# Side-chain replacements in a minibinder against a laminin G domain

The target was a laminin G domain-containing protein from Pancrustacea, possibly a single domain of it: MMSNAMATVRLSKLLLLGLLLYQLGPGCSGFVLDGSQNSFAQFRKWYTGLNGSLELEFKTEQPNGLVLYTDDGGTFDFFELKLVEGALRLRYNLGGGAQIITVGRDLHDGHWHKVQVMRNDEHTTLTVDGVSQSRSSRGKEFLFGKFATNSDVFVGGMPNWYNTKLALLALPSVIFEPRFRGSVRNLVYSDQPGVSPRRQEMRQPRDIKVSV

The starting design was a 94-residue minibinder: MIKEVEKILKEDKDFKGAKIIVKDNIISLINKKKDYIFVLRIKFKKKAVQMQAFVKYKDKIKDFDKLIDNPSVEEVKKIIDIWKKLMKEFIKKN

Structure prediction before any mutation:
Amino acid sequence: MMSNAMATVRLSKLLLLGLLLYQLGPGCSGFVLDGSQNSFAQFRKWYTGLNGSLELEFKTEQPNGLVLYTDDGGTFDFFELKLVEGALRLRYNLGGGAQIITVGRDLHDGHWHKVQVMRNDEHTTLTVDGVSQSRSSRGKEFLFGKFATNSDVFVGGMPNWYNTKLALLALPSVIFEPRFRGSVRNLVYSDQPGVSPRRQEMRQPRDIKVSV
Amino acid sequence: MIKEVEKILKEDKDFKGAKIIVKDNIISLINKKKDYIFVLRIKFKKKAVQMQAFVKYKDKIKDFDKLIDNPSVEEVKKIIDIWKKLMKEFIKKN
């Protein structure tokens, strides 16, 4: 039996193992939010200037819930992703007036849904399971991650101290939105064009369960 | 224009008892009633006015947003009046 045949088998097994490890990644990261007022996950600011992307997956049986939120420190501009009667709605104001993008229906079906938000200059695209809608915004005054006053990215809710801050400053509608009840996984940012998307690690978690 | 719009809001009978705050070229009106909350925020920019509002009634929220290039005080008042009407319709329907 030729030693080349044994080397070929070992190489194929190593390639298969490499493909398996690549597909699994450094741990599939997900978490479960119970929908209470204290339920949230917090991630670093999304530093997308004019171009970048944000992705996550969610699974829920509730038709309403705040999925993701970030703002300018509670002053005026915001970026709000929420489930409204089973449709995913992105409502945002980046200095040029608020825009609303709504995609999907019956997304509270207990199955995983993939969400992608892409910014390309003044254009924002919301994609859910491959179905997309886009809007343009005239302003570029709110640049994610650029200003020290901009908030972190909140998922499912927000910490009580931030909720209190918002209530004292302006009483924005987000503080009244129902909190997300369900599972979220694979939160990934791309901060700039040409930079590989990076999975985000949770900061200061509360009232959540980590799942794999 | 800020002072003129602030006066319009203070004299509006539908906003009697509302809290009005003017800071950093933003007027914020917070109208808390027993059954609903209405919030209006107006940001005055060099050549535009951004208007945001919402009404919360029971478990439901309706948002309002408008950008107006170089508006008159009357145009701003017209939007306020339209949003008051839409808020009342939202409450009646729900």

The site consisted mostly of target loops, met by the binder's β-strands. Target Phe76 lay against binder Ile26, Arg41, Lys43, Gln50 and Gln52. A largely nonpolar stretch of the target, from Ala170 to Phe176, met binder residues including Ile30, Ile37, Val39 and Phe54. The target also offered a glycine-rich loop, Gly95 to Ala98, and the charged side chains of Asp77, Arg91 and Arg138.

All structures and outcomes here were computed, and none was tested experimentally. Each design was made by replacing binder residues in the best design so far, called the reference, and was compared with it.

Design 1. Ile30Phe/Lys43Arg was predicted to bind more tightly than the starting design. Phe30 kept the contact with target Leu171 and added Ala170, while Arg43 stayed against target Phe76 and formed a salt bridge with Asp77. Either the larger nonpolar surface or the new charge pair could have helped. This design became the reference.

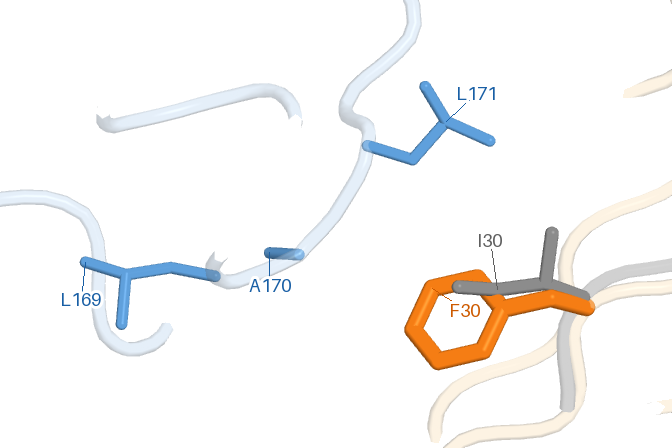
Ile30Phe beside target Leu169, Ala170 and Leu171, with the old side chain gray, the new one orange and target residues blue. Only one of the repeated predictions is pictured each time, with dashes for its possible hydrogen bonds; the text goes by what most predictions agree on, which may be fewer bonds.

Design 2. Arg43Gln sent predicted affinity sharply down. Gln43 still touched target Phe76, but the neutral amide lost the salt bridge to Asp77. Binder Lys45 also lost its salt bridge to target Glu141, and binder Gln50 its hydrogen bond to the target Gly95 backbone. Arginine may therefore have steadied several neighbouring polar contacts.

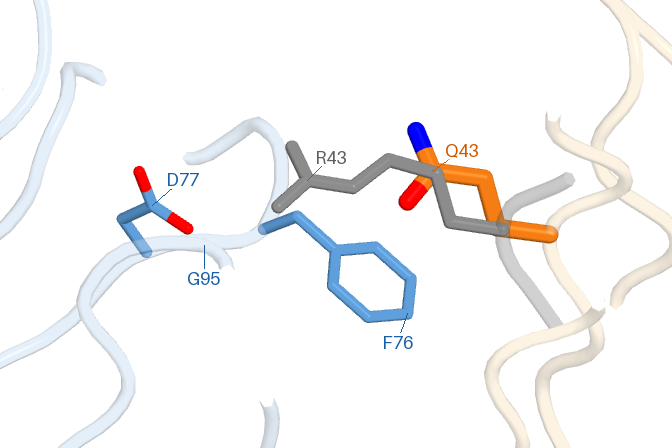
Arg43Gln with target Phe76, Asp77 and Gly95.

Design 3. Where Ile42Gln was made, predicted affinity fell steeply, and the binder could not be placed reliably on the target. Ile42 had only grazed target Phe76, so its contacts did not explain the loss.

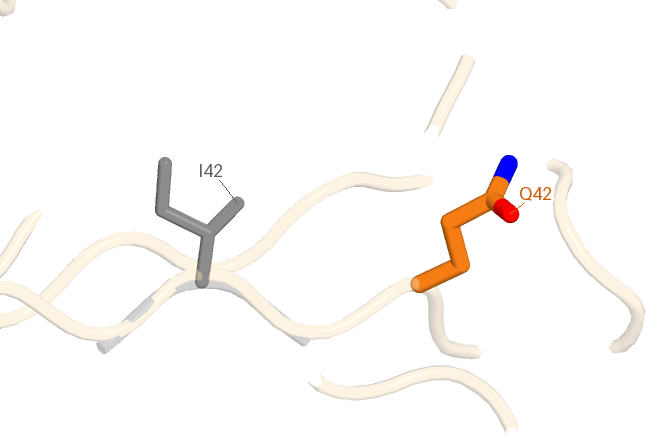
Ile42Gln, with the variant laid onto the earlier design's pose and no target residue near enough to draw.

Design 4. For Phe54Val, the computed verdict was a loss. Valine kept contact with target Ser173 and Phe176 but no longer reached Pro172. Binder Phe30 and Val39 also parted from target Leu171, and binder Arg41 from target Ala170, although binder Ile26 gained target Thr75. The large ring seemed to support packing across this whole nonpolar stretch.

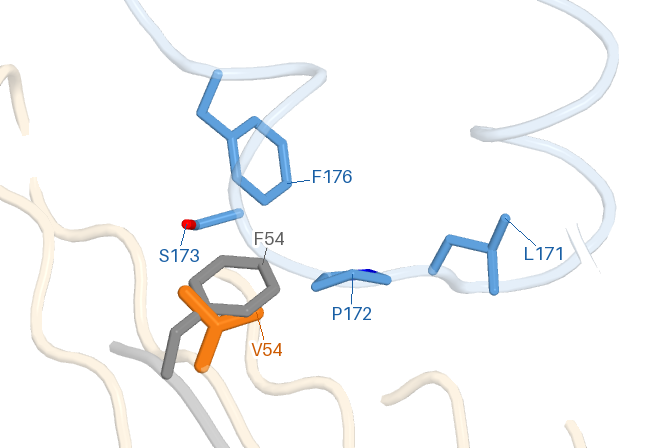
Phe54Val with target Leu171, Pro172, Ser173 and Phe176.

Design 5. Under Phe30Ser/Phe54Leu/Ile61Met/Asp69Ser, the modelled interaction was strongly disfavoured. Ser30 gave up target Ala170 and Leu171, and Ser69 lost the salt bridge to target Arg138. Leu54 lost target Ser173, which Met61 now touched in place of target Phe176 and Glu177. Both packing and charge pairing had diminished, and no single replacement could be blamed.

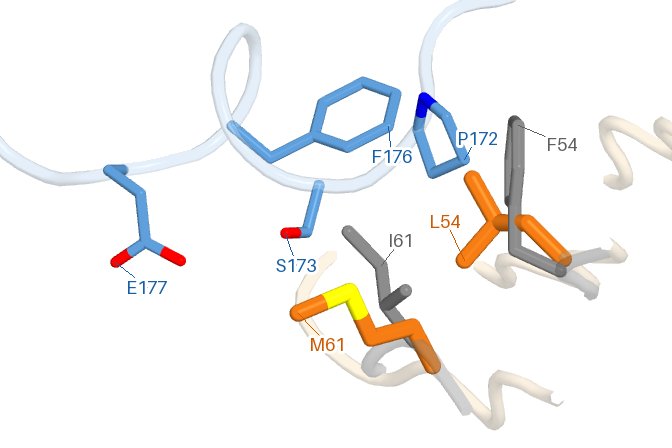
Phe54Leu/Ile61Met with target Pro172, Ser173, Phe176 and Glu177, the old binder laid onto the new pose.

Design 6. Arg43Lys/Leu67Phe was predicted to be about level with the reference. Lys43 lost the salt bridge to target Asp77, and binder Gln50 lost its hydrogen bond to target Gly95. Meanwhile, Phe67 kept target Arg138 and spread onto Gly96 and Gly97. A loss and a gain may have cancelled, and neither replacement was kept.

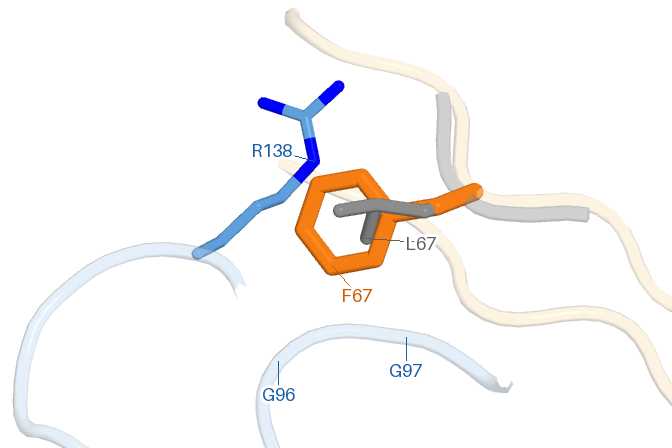
Leu67Phe with target Gly96, Gly97 and Arg138.

Design 7. Phe54Tyr/Lys56Asn brought predicted affinity far down. In the reference, both binder residues lay against target Phe176, with Phe54 also covering target Pro172 and Ser173. No dependable bound arrangement emerged for the variant. Tyrosine's hydroxyl may have fitted poorly, or asparagine may have been too short to replace lysine's packing.

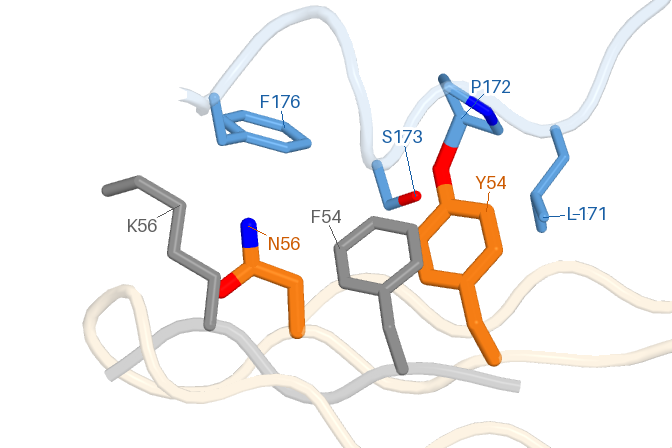
Phe54Tyr/Lys56Asn with target Leu171, Pro172, Ser173 and Phe176.

Design 8. With Phe30Ile/Arg41Lys/Gln50Asp/Gln52Met, predicted affinity climbed. Ile30 and Lys41 preserved their predecessors' contacts, including the hydrogen bond from position 41 to the target Thr75 backbone. Asp50 hydrogen-bonded to target Asn93 instead of Gly95, and Met52 extended beyond target Phe76 to Phe78, Asn93 and Ala98. Together these changes apparently outweighed contacts lost by binder Ile61 and Asp63. The whole set entered the reference, restoring the original isoleucine at position 30.

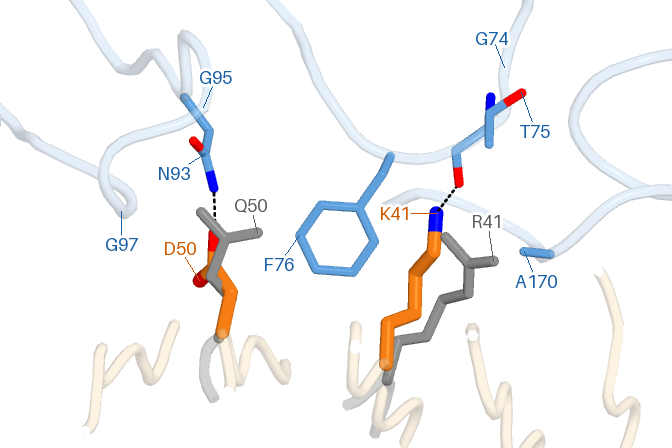
Arg41Lys/Gln50Asp with target residues including Thr75, Phe76, Asn93, Gly95 and Ala170.

Design 9. The computed verdict on Ile21Ala/Ile37Leu/Met52Glu/Ile61Val was neutral. Glu52 kept target Phe76 and traded methionine's wider packing for a hydrogen bond to target Asn93. Leu37 added target Leu171, Val61 only brushed the target, and position 21 had little contact to lose. These modest exchanges may have balanced, and the reference stood.

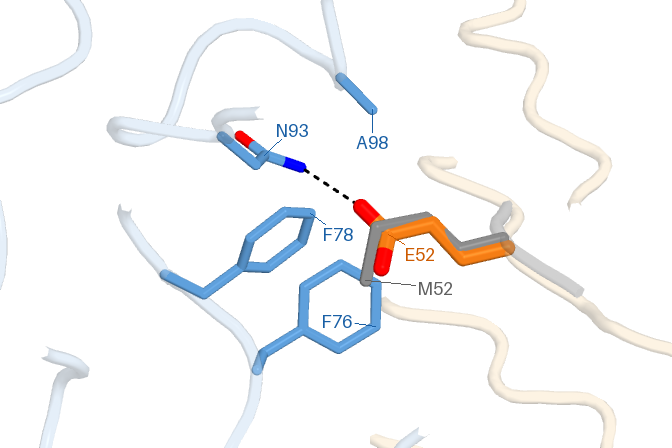
Met52Glu with target Phe76, Phe78, Asn93 and Ala98.

Design 10. Under Ile26Leu/Met52Val/Leu67Asp/Glu75Val, binding was predicted to be heavily disfavoured. Leu26 and Val52 touched only target Phe76, and binder position 75 remained out of steady contact. Asp67 gained a salt bridge to target Arg138, but the binder shifted, separating its Ile30 from target Ala170 and breaking the hydrogen bond from its Lys41 to target Thr75. The new charge pair apparently could not compensate.

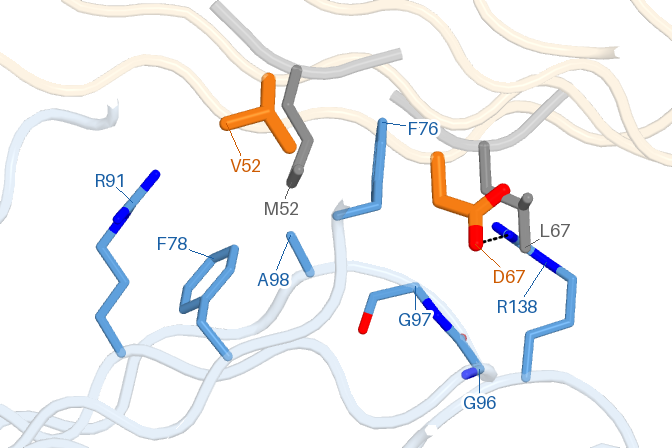
Met52Val/Leu67Asp with target residues including Phe76, Phe78, Gly97, Ala98 and Arg138.

Design 11. Met52Gln was expected to bind much like the reference. Glutamine retained only the contact with target Phe76, while binder Asp65 gained a salt bridge to target Arg91. This isolated reversal suggested that methionine's extra packing was not essential to the gain in design 8. Met52 stayed in the reference.

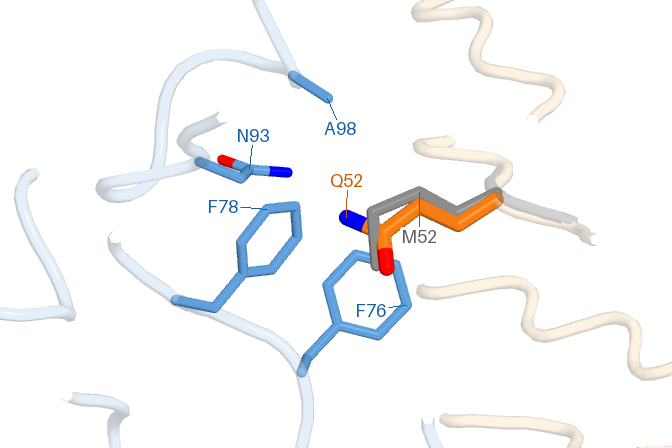
Met52Gln with target Phe76, Phe78, Asn93 and Ala98.

Design 12. Leu67Trp moved predicted affinity up. Tryptophan still lay against target Arg138 and added Gly96 and Gly97, though a backbone hydrogen bond to Arg138 disappeared. Glycines leave their backbone exposed, which plausibly gave the broad, flat indole ring a surface to rest on. Trp67 was carried forward.

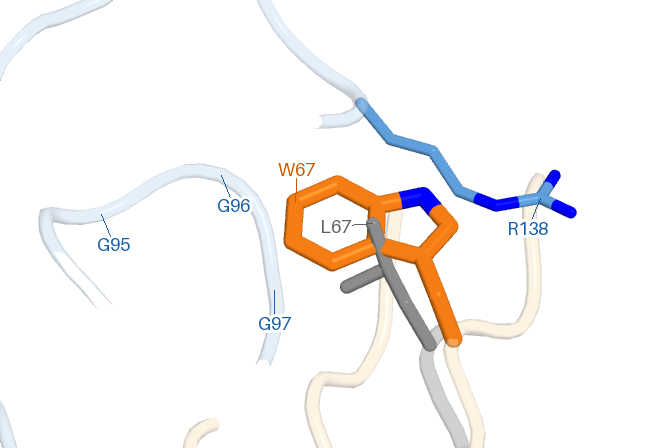
Leu67Trp with target Gly95, Gly96, Gly97 and Arg138.

Design 13. Where Asp50Glu was made, modelled affinity dropped. Glutamate preserved the packing against target Phe76 and the hydrogen bond to Asn93, and even added one to the Gly97 backbone. The contacts did not account for the result, a reminder that an additional hydrogen bond need not improve a design.

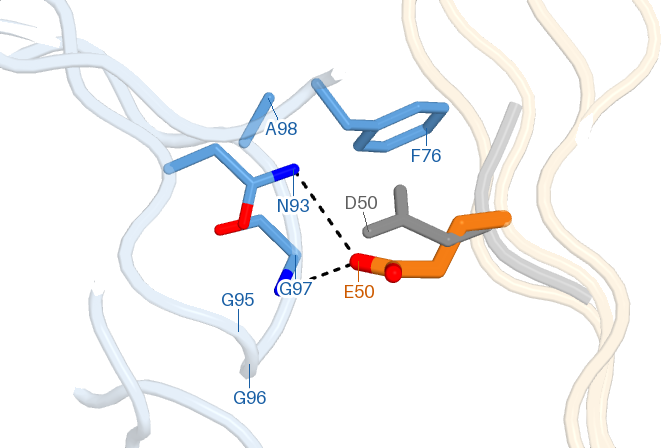
Asp50Glu with target Phe76, Asn93 and Gly95 to Ala98.

Design 14. For Ile37Thr/Lys41Thr/Trp67Asn/Asp81Lys, the prediction was a large loss. Thr37 lost target Phe176, Thr41 lost target Ala170 and the hydrogen bond to Thr75, and Asn67 no longer covered target Gly96. Binder position 81 had no lasting contact before or after. Shortening side chains at separate parts of the interface probably had a cumulative cost.

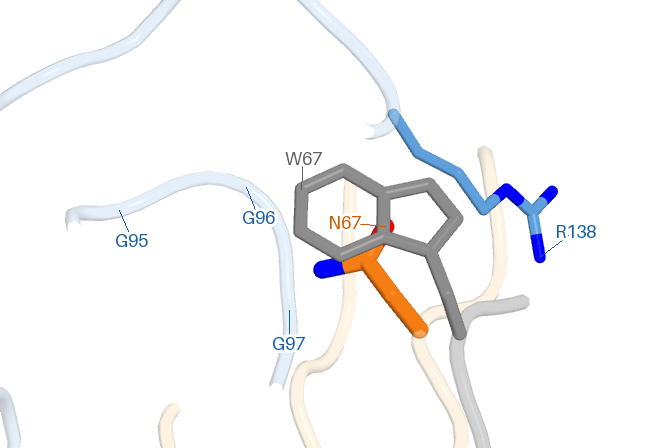
Trp67Asn with target Gly95, Gly96, Gly97 and Arg138.

Design 15. Under Ile42Ser/Asp50Glu, the modelled interaction was essentially unaffected. Ser42 grazed target Phe76 as isoleucine had, and Glu50 kept aspartate's contacts with target Phe76 and Asn93. Nothing in these contacts explained why the pair fared better than Asp50Glu alone. Tolerance of serine also argued against blaming design 3 simply on polarity. The reference was retained.

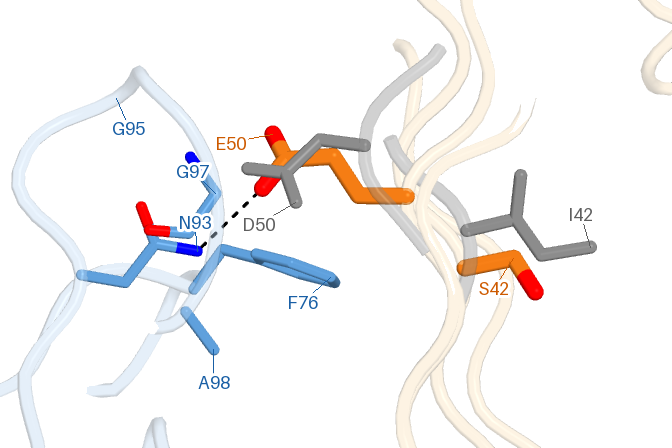
Ile42Ser/Asp50Glu with target Phe76, Asn93, Gly95, Gly97 and Ala98.

Design 16. Trp67Gln was predicted to bind more loosely than the reference. Glutamine touched target Gly97 and hydrogen-bonded to its backbone, but lost Gly96 and Arg138. As in design 12, broad coverage appeared to be worth more here than a hydrogen bond.

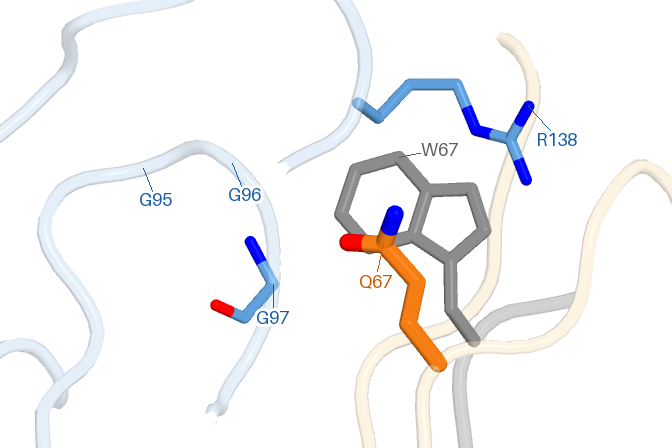
Trp67Gln with target Gly95, Gly96, Gly97 and Arg138.

Design 17. Ser28Ile/Phe54Gln took predicted affinity down. Gln54 kept target Pro172 and formed hydrogen bonds with Ser173, but lost Phe176. Ile28 lost serine's faint contact with target Ala170. The missing aromatic ring was the likelier cause, given design 4, although this pair did not isolate it.

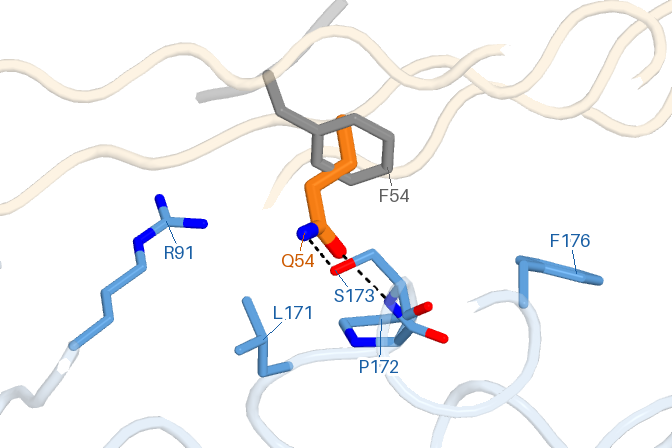
Phe54Gln with target Arg91, Leu171, Pro172, Ser173 and Phe176.

Design 18. With Arg43Met/Asp50Leu/Asp65Glu/Trp67Glu, predicted affinity plunged. Met43 and Leu50 still touched target Phe76 but lost their polar links to target Asp77 and Asn93, respectively. Glu67 scarcely reached target Gly96, and binder Ile26 came away from target Phe76. New contacts, including a hydrogen bond from Glu65 to the target Ala98 backbone, seemed insufficient to offset these losses.

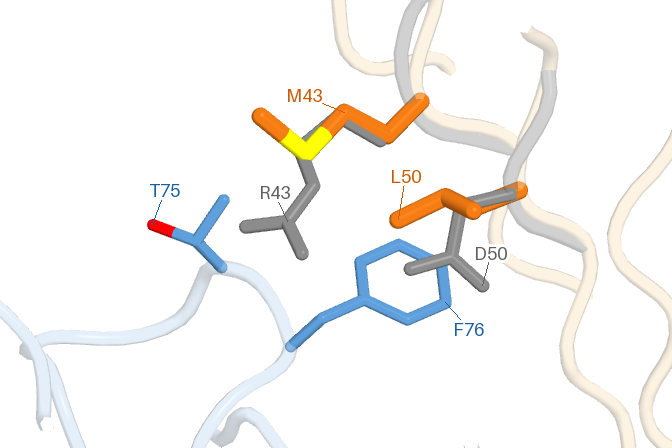
Arg43Met/Asp50Leu with target Thr75 and Phe76, the old binder laid onto the new pose.

The best overall was design 12, which carried Arg41Lys/Lys43Arg/Gln50Asp/Gln52Met/Leu67Trp relative to the start. It was predicted to bind far better than the starting design, and its interface was modelled with confidence.

Its sequence was: MIKEVEKILKEDKDFKGAKIIVKDNIISLINKKKDYIFVLKIRFKKKAVDMMAFVKYKDKIKDFDKWIDNPSVEEVKKIIDIWKKLMKEFIKKN

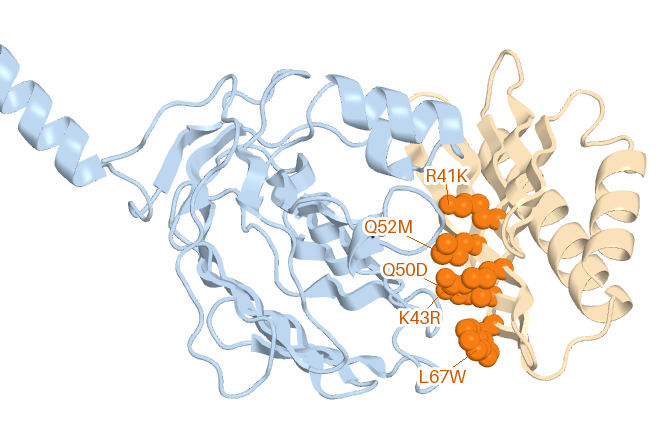
The whole final complex, with the target pale blue, the binder pale orange and side chains that differ from the start shown as orange spheres.

For this target, the predictions favoured aromatic side chains at two binder positions: Phe54 against target Pro172, Ser173 and Phe176, and Trp67 across target Gly96, Gly97 and Arg138. Single replacements supported both choices. Nonpolar binder residues Ile30, Ile37 and Val39 completed the packing against target Ala170, Leu171 and Phe176, though their individual contributions were not isolated.

Around target Phe76, the predictions favoured side chains that lay against the ring while reaching a polar partner. Binder Arg43 paired with target Asp77, binder Asp50 with target Asn93, and binder Lys41 with the target Thr75 backbone. Binder position 52 was more permissive, accepting methionine or glutamine about equally.

The predictions argued against smaller or polar residues at binder position 54, glutamine at 42 or 43, a smaller polar residue in place of Trp67, and lengthening Asp50 to glutamate on its own. Above all, they favoured preserving the broad aromatic contacts, whose loss new hydrogen bonds did not repay.